Q: What surface does the binder cover here? The target is acylphosphatase from Thermogymnomonas acidicola: MGMKSYRVRFFGRVQGVNFRRSTADMARRLGVRGWVMNMPDGSVEALLQGPEERVRELVDYCRTSIRLASVTRVQLEEVEAEEFMDFTVRL

The starting binder is a nanobody: QVQLQESGGGLVMTGGSLRLSCAVSGRTNGIGTMAWFRQAPGKEREFVSGMELLFEKTYSADSVKDRFTISRDKTKNTVYLQMNSLKPEDTAVYYCAASRDMYPRGLFEGLKYDYWGQGTQVTVSS

Backbone model:
């Protein structure tokens, strides 16, 4: 199956710019599971679960292709996580 | 909690080649960028070459971009610097560095690197 879990934090102008919905829409197209949410410090955090190649595609999309957003810095760490069956936007 | 150890330095003649290795150990799952820096005697430390690990995107200083290549072996948790066509001006202590961050525009500033190795001496003689 090749499923892995990654915790990712996106910094920059990433809140109030449709970032979470754009991430969720692309995650569902790629078959990536997990969640995305706004963080109190202004960043967006996501848990991305899927094959490394699909996660790479999603992270690249998020950092380069969400029209109103401007990602200046990304942190990513492979983690252990429970299995998710879908991708959700958390508030 | 990340440890970096350089190896492969030494004495080489002008025009020669050398490959530096940086072994990465400890809690490595959060490293986003790795780079090589160098410092010659009496000079400030300078960026040489770097790589975003997830995307395997590389970038190098203009002075070395046609001669030096950064690469990675995921299975050995090791990053390399292949140095070709060496010149006396390349004589320096070479440092491996790592950062948790990936910057889409590249990460050239040493102050933004969280972890550093002890360095390995490269000496290029005439």
């Amino acid at each position: 199956m090749g499923m892995k879990s990654y915790r990712v934090r996106f910094f920059g102008r990433v809140q109030g710019v449709n970032f979470r919905r754009s991430t969720a829409d692309m995650a569902r197209r790629l078959g990536v599971r997990g969640w995305v949410m706004n963080m109190p410090d202004g960043s967006v955090e996501a848990l991305l679960q899927g094959p490394e190649e699909r996660v790479r595609e999603l992270v690249d999309y998020c950092r380069t292709s969400i029209r109103l957003a401007s990602v200046t810095r990304v942190q990513l760490e492979e983690v252990e996580a429970e299995e998710f069956m879908d991708f959700t936007v958390r508030l | 909690q990340v440890q970096l150890q350089e190896s492969g330095g030494g004495l080489v003649m002008t025009g020669g080649s050398l490959r530096l290795s940086c072994a990465v150990s400890g809690r490595t799952n959060g490293i986003g960028t790795m780079a090589w820096f160098r410092q010659a005697p009496g000079k400030e430390r300078e960026f040489v070459s770097g790589m975003e690990l997830l995307f395997e995107k590389t970038y190098s200083a203009d002075s070395v971009k046609d001669r030096f290549t950064i690469s990675r072996d995921k299975t050995k948790n090791t990053v390399y610097l292949q140095m070709n066509s060496l010149k006396p001006e390349d004589t320096a202590v070479y440092y491996c560095a790592a950062s948790r961050d990936m910057y889409p525009r590249g990460l050239f500033e040493g102050l933004k690197y969280d972890y550093w190795g002890q360095g390995t001496q490269v000496t290029v003689s005439s």

A: It covers a helix carrying the target's R56, V59, D60 and R63, and a neighboring strand running from T72 to E78. CDR2 lies on the helix, while CDR1 and CDR3 meet the strand. Numbering is sequential along each chain, not by an antibody scheme. All structures and outcomes here are computed, not measured in an assay.

Q: Predict the consequence of the binder mutation F55R for target engagement.

A: Probably far weaker engagement. In CDR2, F55 rests on the target's R56, V59, D60 and R63. With arginine, the model finds no reliable placement for the binder, perhaps because a positive charge lands between two target arginines. The starting design remains the parent sequence.

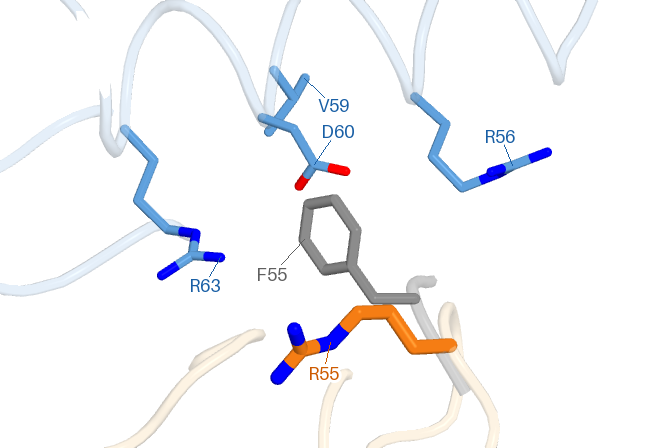
F55R beside the target's R56, V59, D60 and R63, with the old side chain gray, the new one orange and target residues blue. The close-ups each come from a single predicted structure, whose polar contacts are dashed; only those that persist from model to model count as bonds in the text.

Q: Is binding better after E52D, or not?

A: Not better; it is predicted to be worse. The binder's E52, in CDR2, forms a salt bridge with the target's R63. Aspartate keeps the charge but only grazes R63, probably because it is one carbon shorter. Glutamate stays.

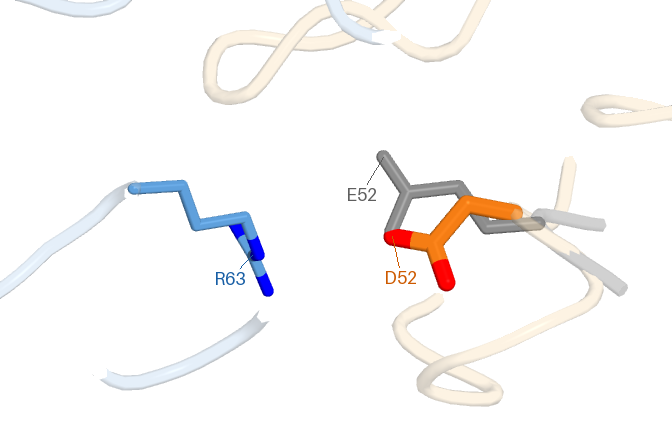
E52D and the target's R63.

Q: If we swap in G32N, does the binder hold on any differently?

A: Yes, it is predicted to hold on far better. G32 in CDR1 has no lasting contact, whereas asparagine lies against the target's L76 and hydrogen-bonds to its backbone. An amide suits a strand's exposed backbone groups. The binder's P104 also gains contact with the target's V71. G32N joins the parent sequence.

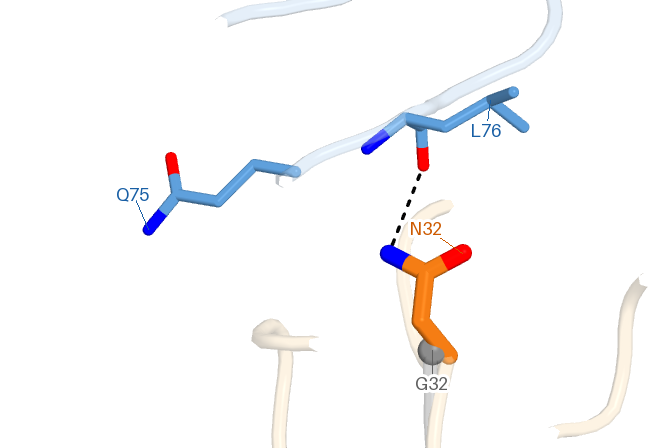
G32N by the target's Q75 and L76.

Q: Predict the consequence of N32S with F55L.

A: Probably weaker engagement. Serine keeps the hydrogen bond to the target's L76 but loses the packing, and leucine no longer reaches the target's D60. Both smaller side chains cover less surface, so either could be responsible. Neither is kept.

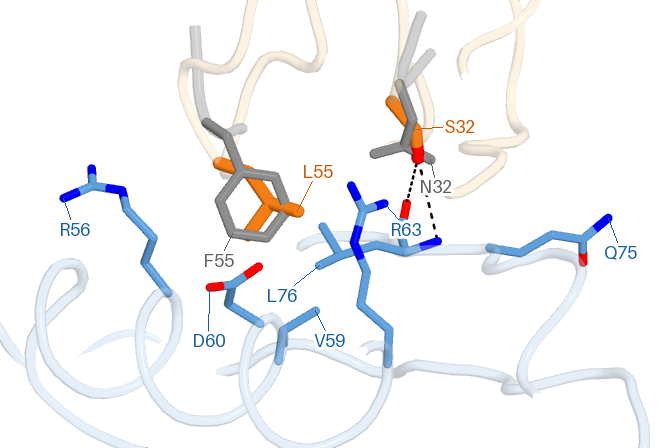
N32S and F55L, with the target's R56, V59, D60, R63, Q75 and L76.

Q: Is binding better after L54F?

A: Better, yes, in the prediction. L54 in CDR2 contacts the target's R56 and V59, with a backbone hydrogen bond to R56. Phenylalanine keeps all that and adds the target's Y6, V55 and L76, apparently filling a hydrophobic patch between helix and sheet. L54F enters the parent sequence.

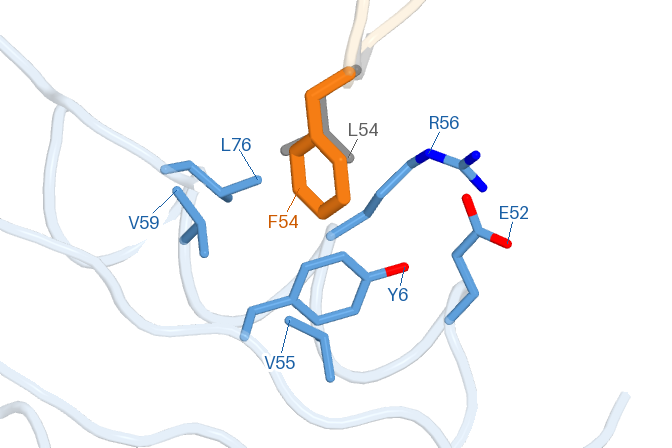
L54F among the target's Y6, E52, V55, R56, V59 and L76.

Q: Does a variant with E52D and K57Y hold on any differently?

A: Yes, it is expected to lose some hold. Tyrosine removes a positive CDR2 charge near the target's R63, but scarcely touches that residue. Aspartate again gives up the salt bridge to R63, which may explain the loss, since E52D is unfavorable alone. Both are dropped.

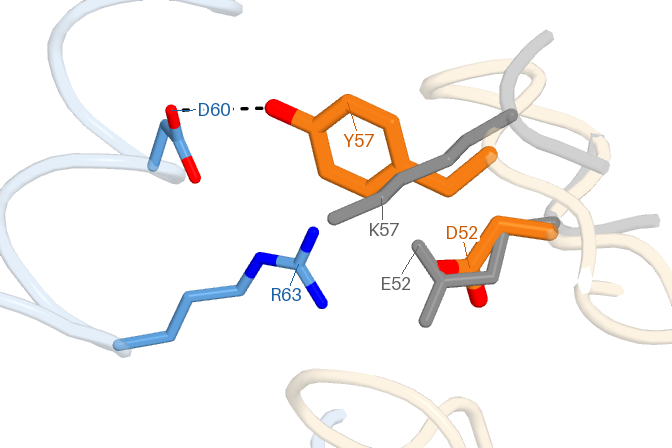
E52D and K57Y near the target's D60 and R63.

Q: What should G30A do to engagement?

A: Probably nothing much. Glycine and alanine at this CDR1 position both only brush the target's L76 and E77. The binder's N29 trades a bond to the target's E78 for contacts with E77, with no apparent net gain. G30 stays.

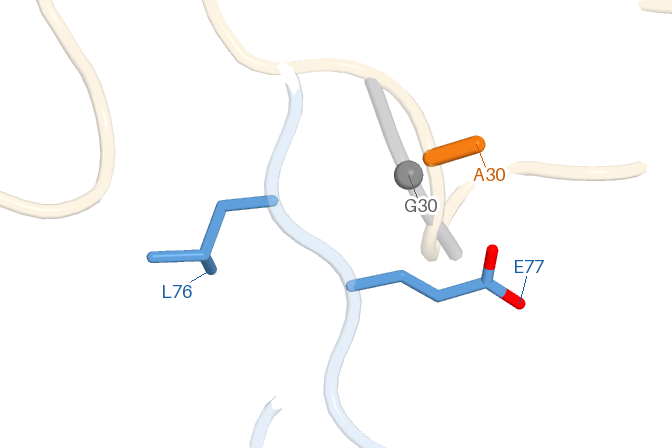
G30A beside the target's L76 and E77.

Q: Is binding better after P104I, or not?

A: Not better; it is predicted to be about unchanged. In this comparison the CDR3 proline sits loosely by the target, while isoleucine nestles against the target's R63, V71 and T72. Unlike proline, it has a backbone NH, and it makes a backbone hydrogen bond with T72. The contacts don't explain why this brings no gain. Proline stays.

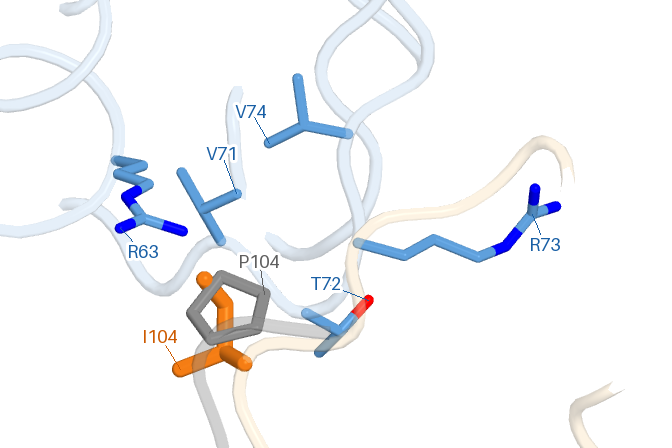
P104I with the target's R63, V71, T72, R73 and V74.

Q: If we swap in F54I and Y103F, does the hold change?

A: Yes, the modelled hold is far weaker. Isoleucine retains the target's R56 and L76 but loses Y6, V55, V59 and the backbone hydrogen bond. In CDR3, phenylalanine lies on the target's R73 as tyrosine does. That points to position 54, though the pair doesn't isolate it. Neither is kept.

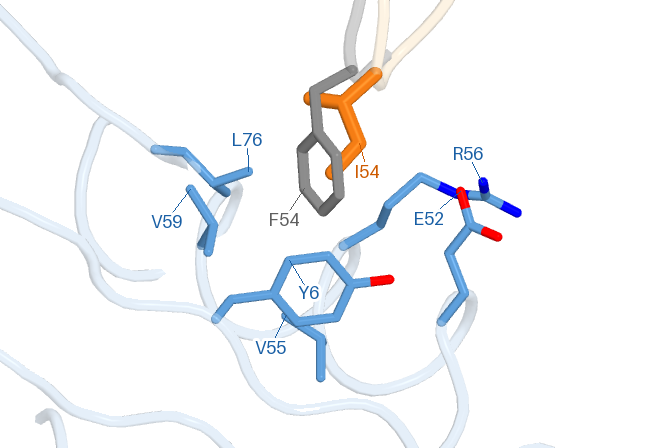
F54I among the target's Y6, E52, V55, R56, V59 and L76.

Q: Predict the consequence of N32Y.

A: Probably weaker engagement. Tyrosine still leans on the target's L76 but loses the hydrogen bond to its backbone. Bulk seems a poor substitute for a well-placed amide, so asparagine stays.

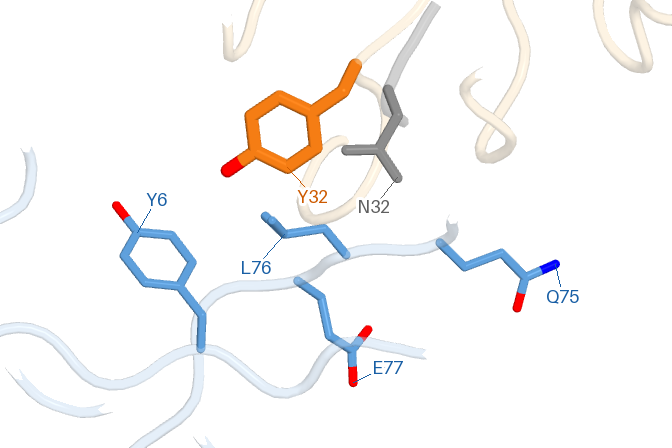
N32Y with the target's Y6, Q75, L76 and E77.

Q: Is binding better after E52G with Y103R?

A: No, it is predicted to be far worse. Neither new residue keeps a steady contact. Glycine abandons the salt bridge to the target's R63, and arginine leaves the target's R73, plausibly through charge repulsion. Both may contribute, and both are dropped.

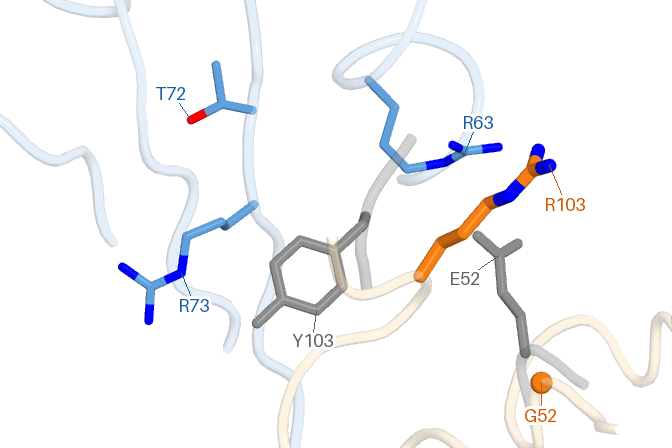
E52G and Y103R, with the target's R63, T72 and R73.

Q: Does the R100K variant hold on any differently?

A: Not really; the prediction is much as before. Both positive side chains at this CDR3 position only skim the target's V74 and Q75, so little seems at stake. R100 stays.

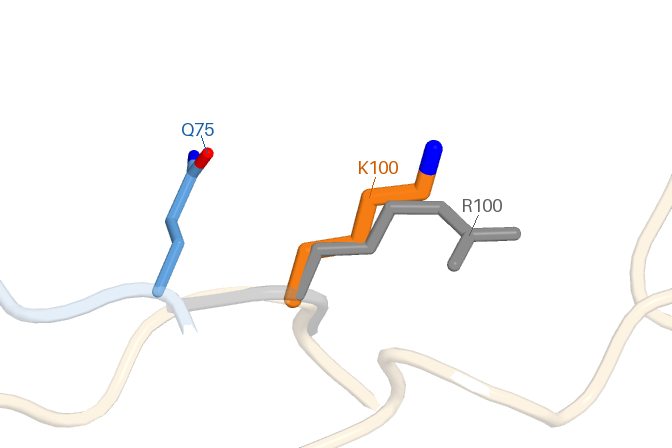
R100K near the target's Q75.

Q: What should F54R do to engagement?

A: Probably weaken it greatly. Of phenylalanine's contacts, arginine keeps only the target's L76. A charged group likely suits neither the hydrophobic patch nor the target's nearby R56. The parent sequence keeps F54.

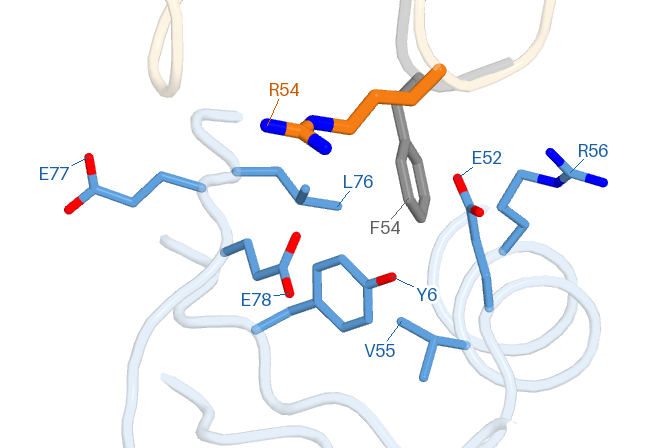
F54R with the target's Y6, E52, V55, R56, L76, E77 and E78.

Q: Is binding better after F55D with Y103W?

A: No, the computed result is far worse. Aspartate gains a salt bridge to the target's R63, but loses V59 and sits near the like-charged D60. Tryptophan preserves the contact with the target's R73. Losing the ring at 55 is the likelier cause, though it isn't isolated. Neither is kept.

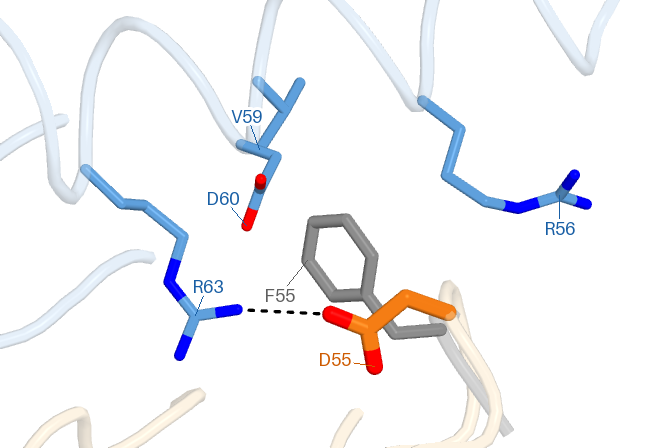
F55D beside the target's R56, V59, D60 and R63.

Q: If we swap in Y103W with G110A, is the hold any different?

A: Yes, it is predicted to hold on better. Tryptophan rests on the target's R73, as tyrosine does, and position 110 in CDR3 makes no lasting target contact either way. A broader ring might cover arginine better, or alanine might steady the loop, but the contacts don't settle it. Both join the parent sequence.

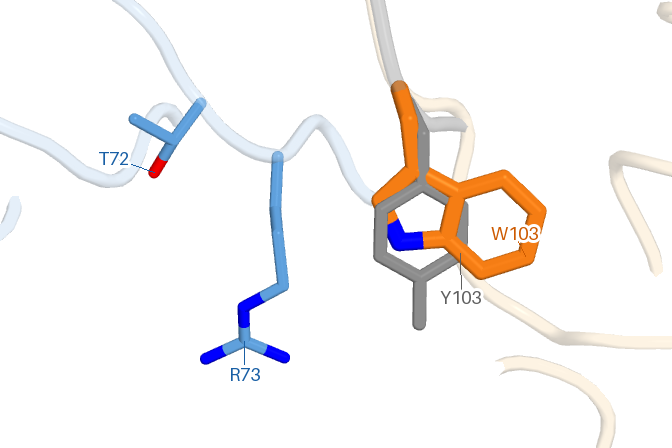
Y103W by the target's T72 and R73.

Q: Predict the consequence of F54L with E56R.

A: Probably weaker engagement. Leucine gives up the target's Y6, V55 and L76, reversing the earlier gain. The binder's E56 in CDR2 hardly touches the target's R56, and arginine there brings like charges together. Either could hurt, and neither is kept.

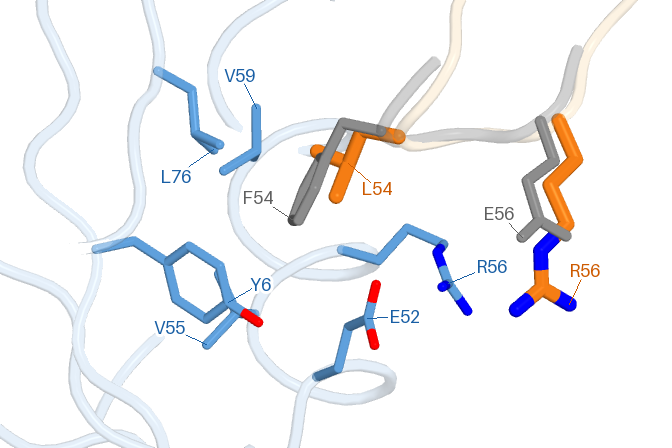
F54L and E56R, with the target's Y6, E52, V55, R56, V59 and L76.

Q: Is binding better after F54Y, or not?

A: Not better; it is predicted to be far worse. Tyrosine touches the target's Y6, L76 and E77, but loses V55, R56, V59 and the backbone hydrogen bond. The added hydroxyl may not fit the patch, pushing the ring away from the helix. F54 stays.

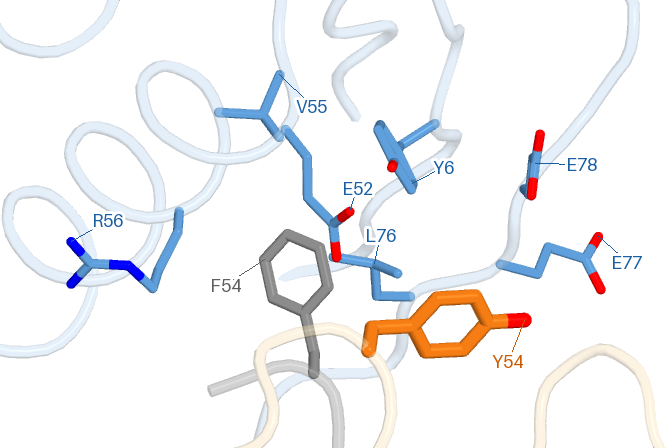
F54Y with the target's Y6, E52, V55, R56, L76, E77 and E78.

Q: Does a variant with N32S and D101S hold on any differently?

A: Yes, it is expected to lose some hold. Serine at 32 now only grazes the target's L76. In CDR3, serine at 101 touches the target's R73 but lacks aspartate's salt bridge to it and hydrogen bond to Q75. The binder's P104 also slips off the target's V71 and T72. The loss can't be assigned to one mutation, and both are dropped.

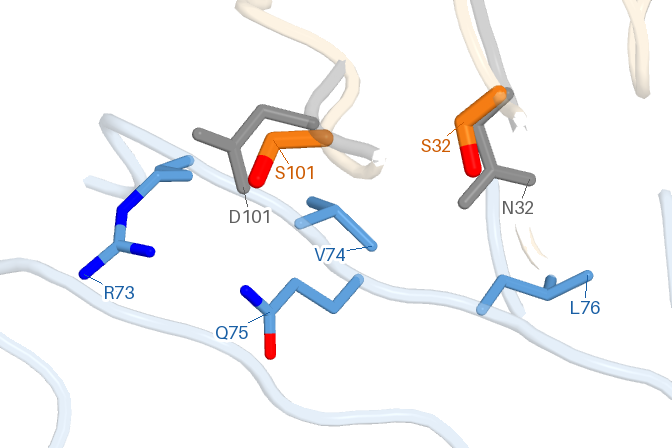
N32S and D101S along the target's R73, V74, Q75 and L76.

Q: Which design comes out best overall?

A: The one carrying G32N, L54F, Y103W and G110A, which has a confidently modelled interface and is predicted to bind far better than the start. Its sequence is: QVQLQESGGGLVMTGGSLRLSCAVSGRTNGINTMAWFRQAPGKEREFVSGMELFFEKTYSADSVKDRFTISRDKTKNTVYLQMNSLKPEDTAVYYCAASRDMWPRGLFEALKYDYWGQGTQVTVSS

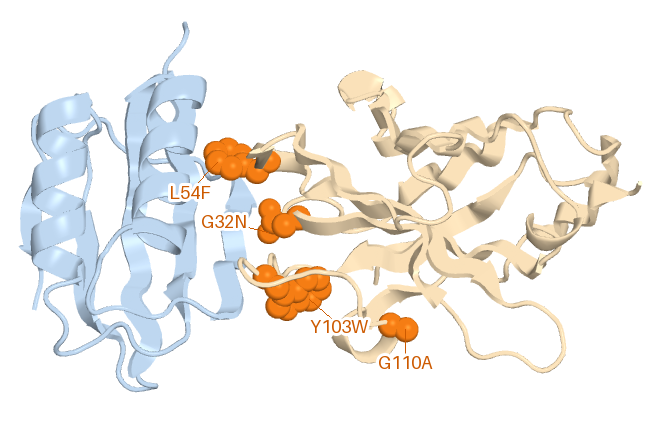
The final complex, with the target pale blue, the binder pale orange and side chains that differ from the start as orange spheres.

Q: What does this target want from a binder?

A: On the helix side, the predictions favor two phenylalanines. The binder's F54 fills the patch around the target's Y6, V55, V59 and L76, while F55 covers R56, V59, D60 and R63. Beside them, the binder's E52 has the length to pair with the target's R63.

Along the strand, they favor asparagine at binder position 32, which both packs against the target's L76 and bonds to its backbone. The best design also keeps M102 backbone-paired with the target's V74, and meets the target's R73 with the acidic D101 and the aromatic W103. Support for tryptophan comes only in combination with A110.

The predictions argue against arginine at binder position 54 or 55, a smaller side chain or added hydroxyl at 54, a shorter acid at 52, and tyrosine at 32. The substitutions at 30, 100 and 104 make little predicted difference, even where they add contacts.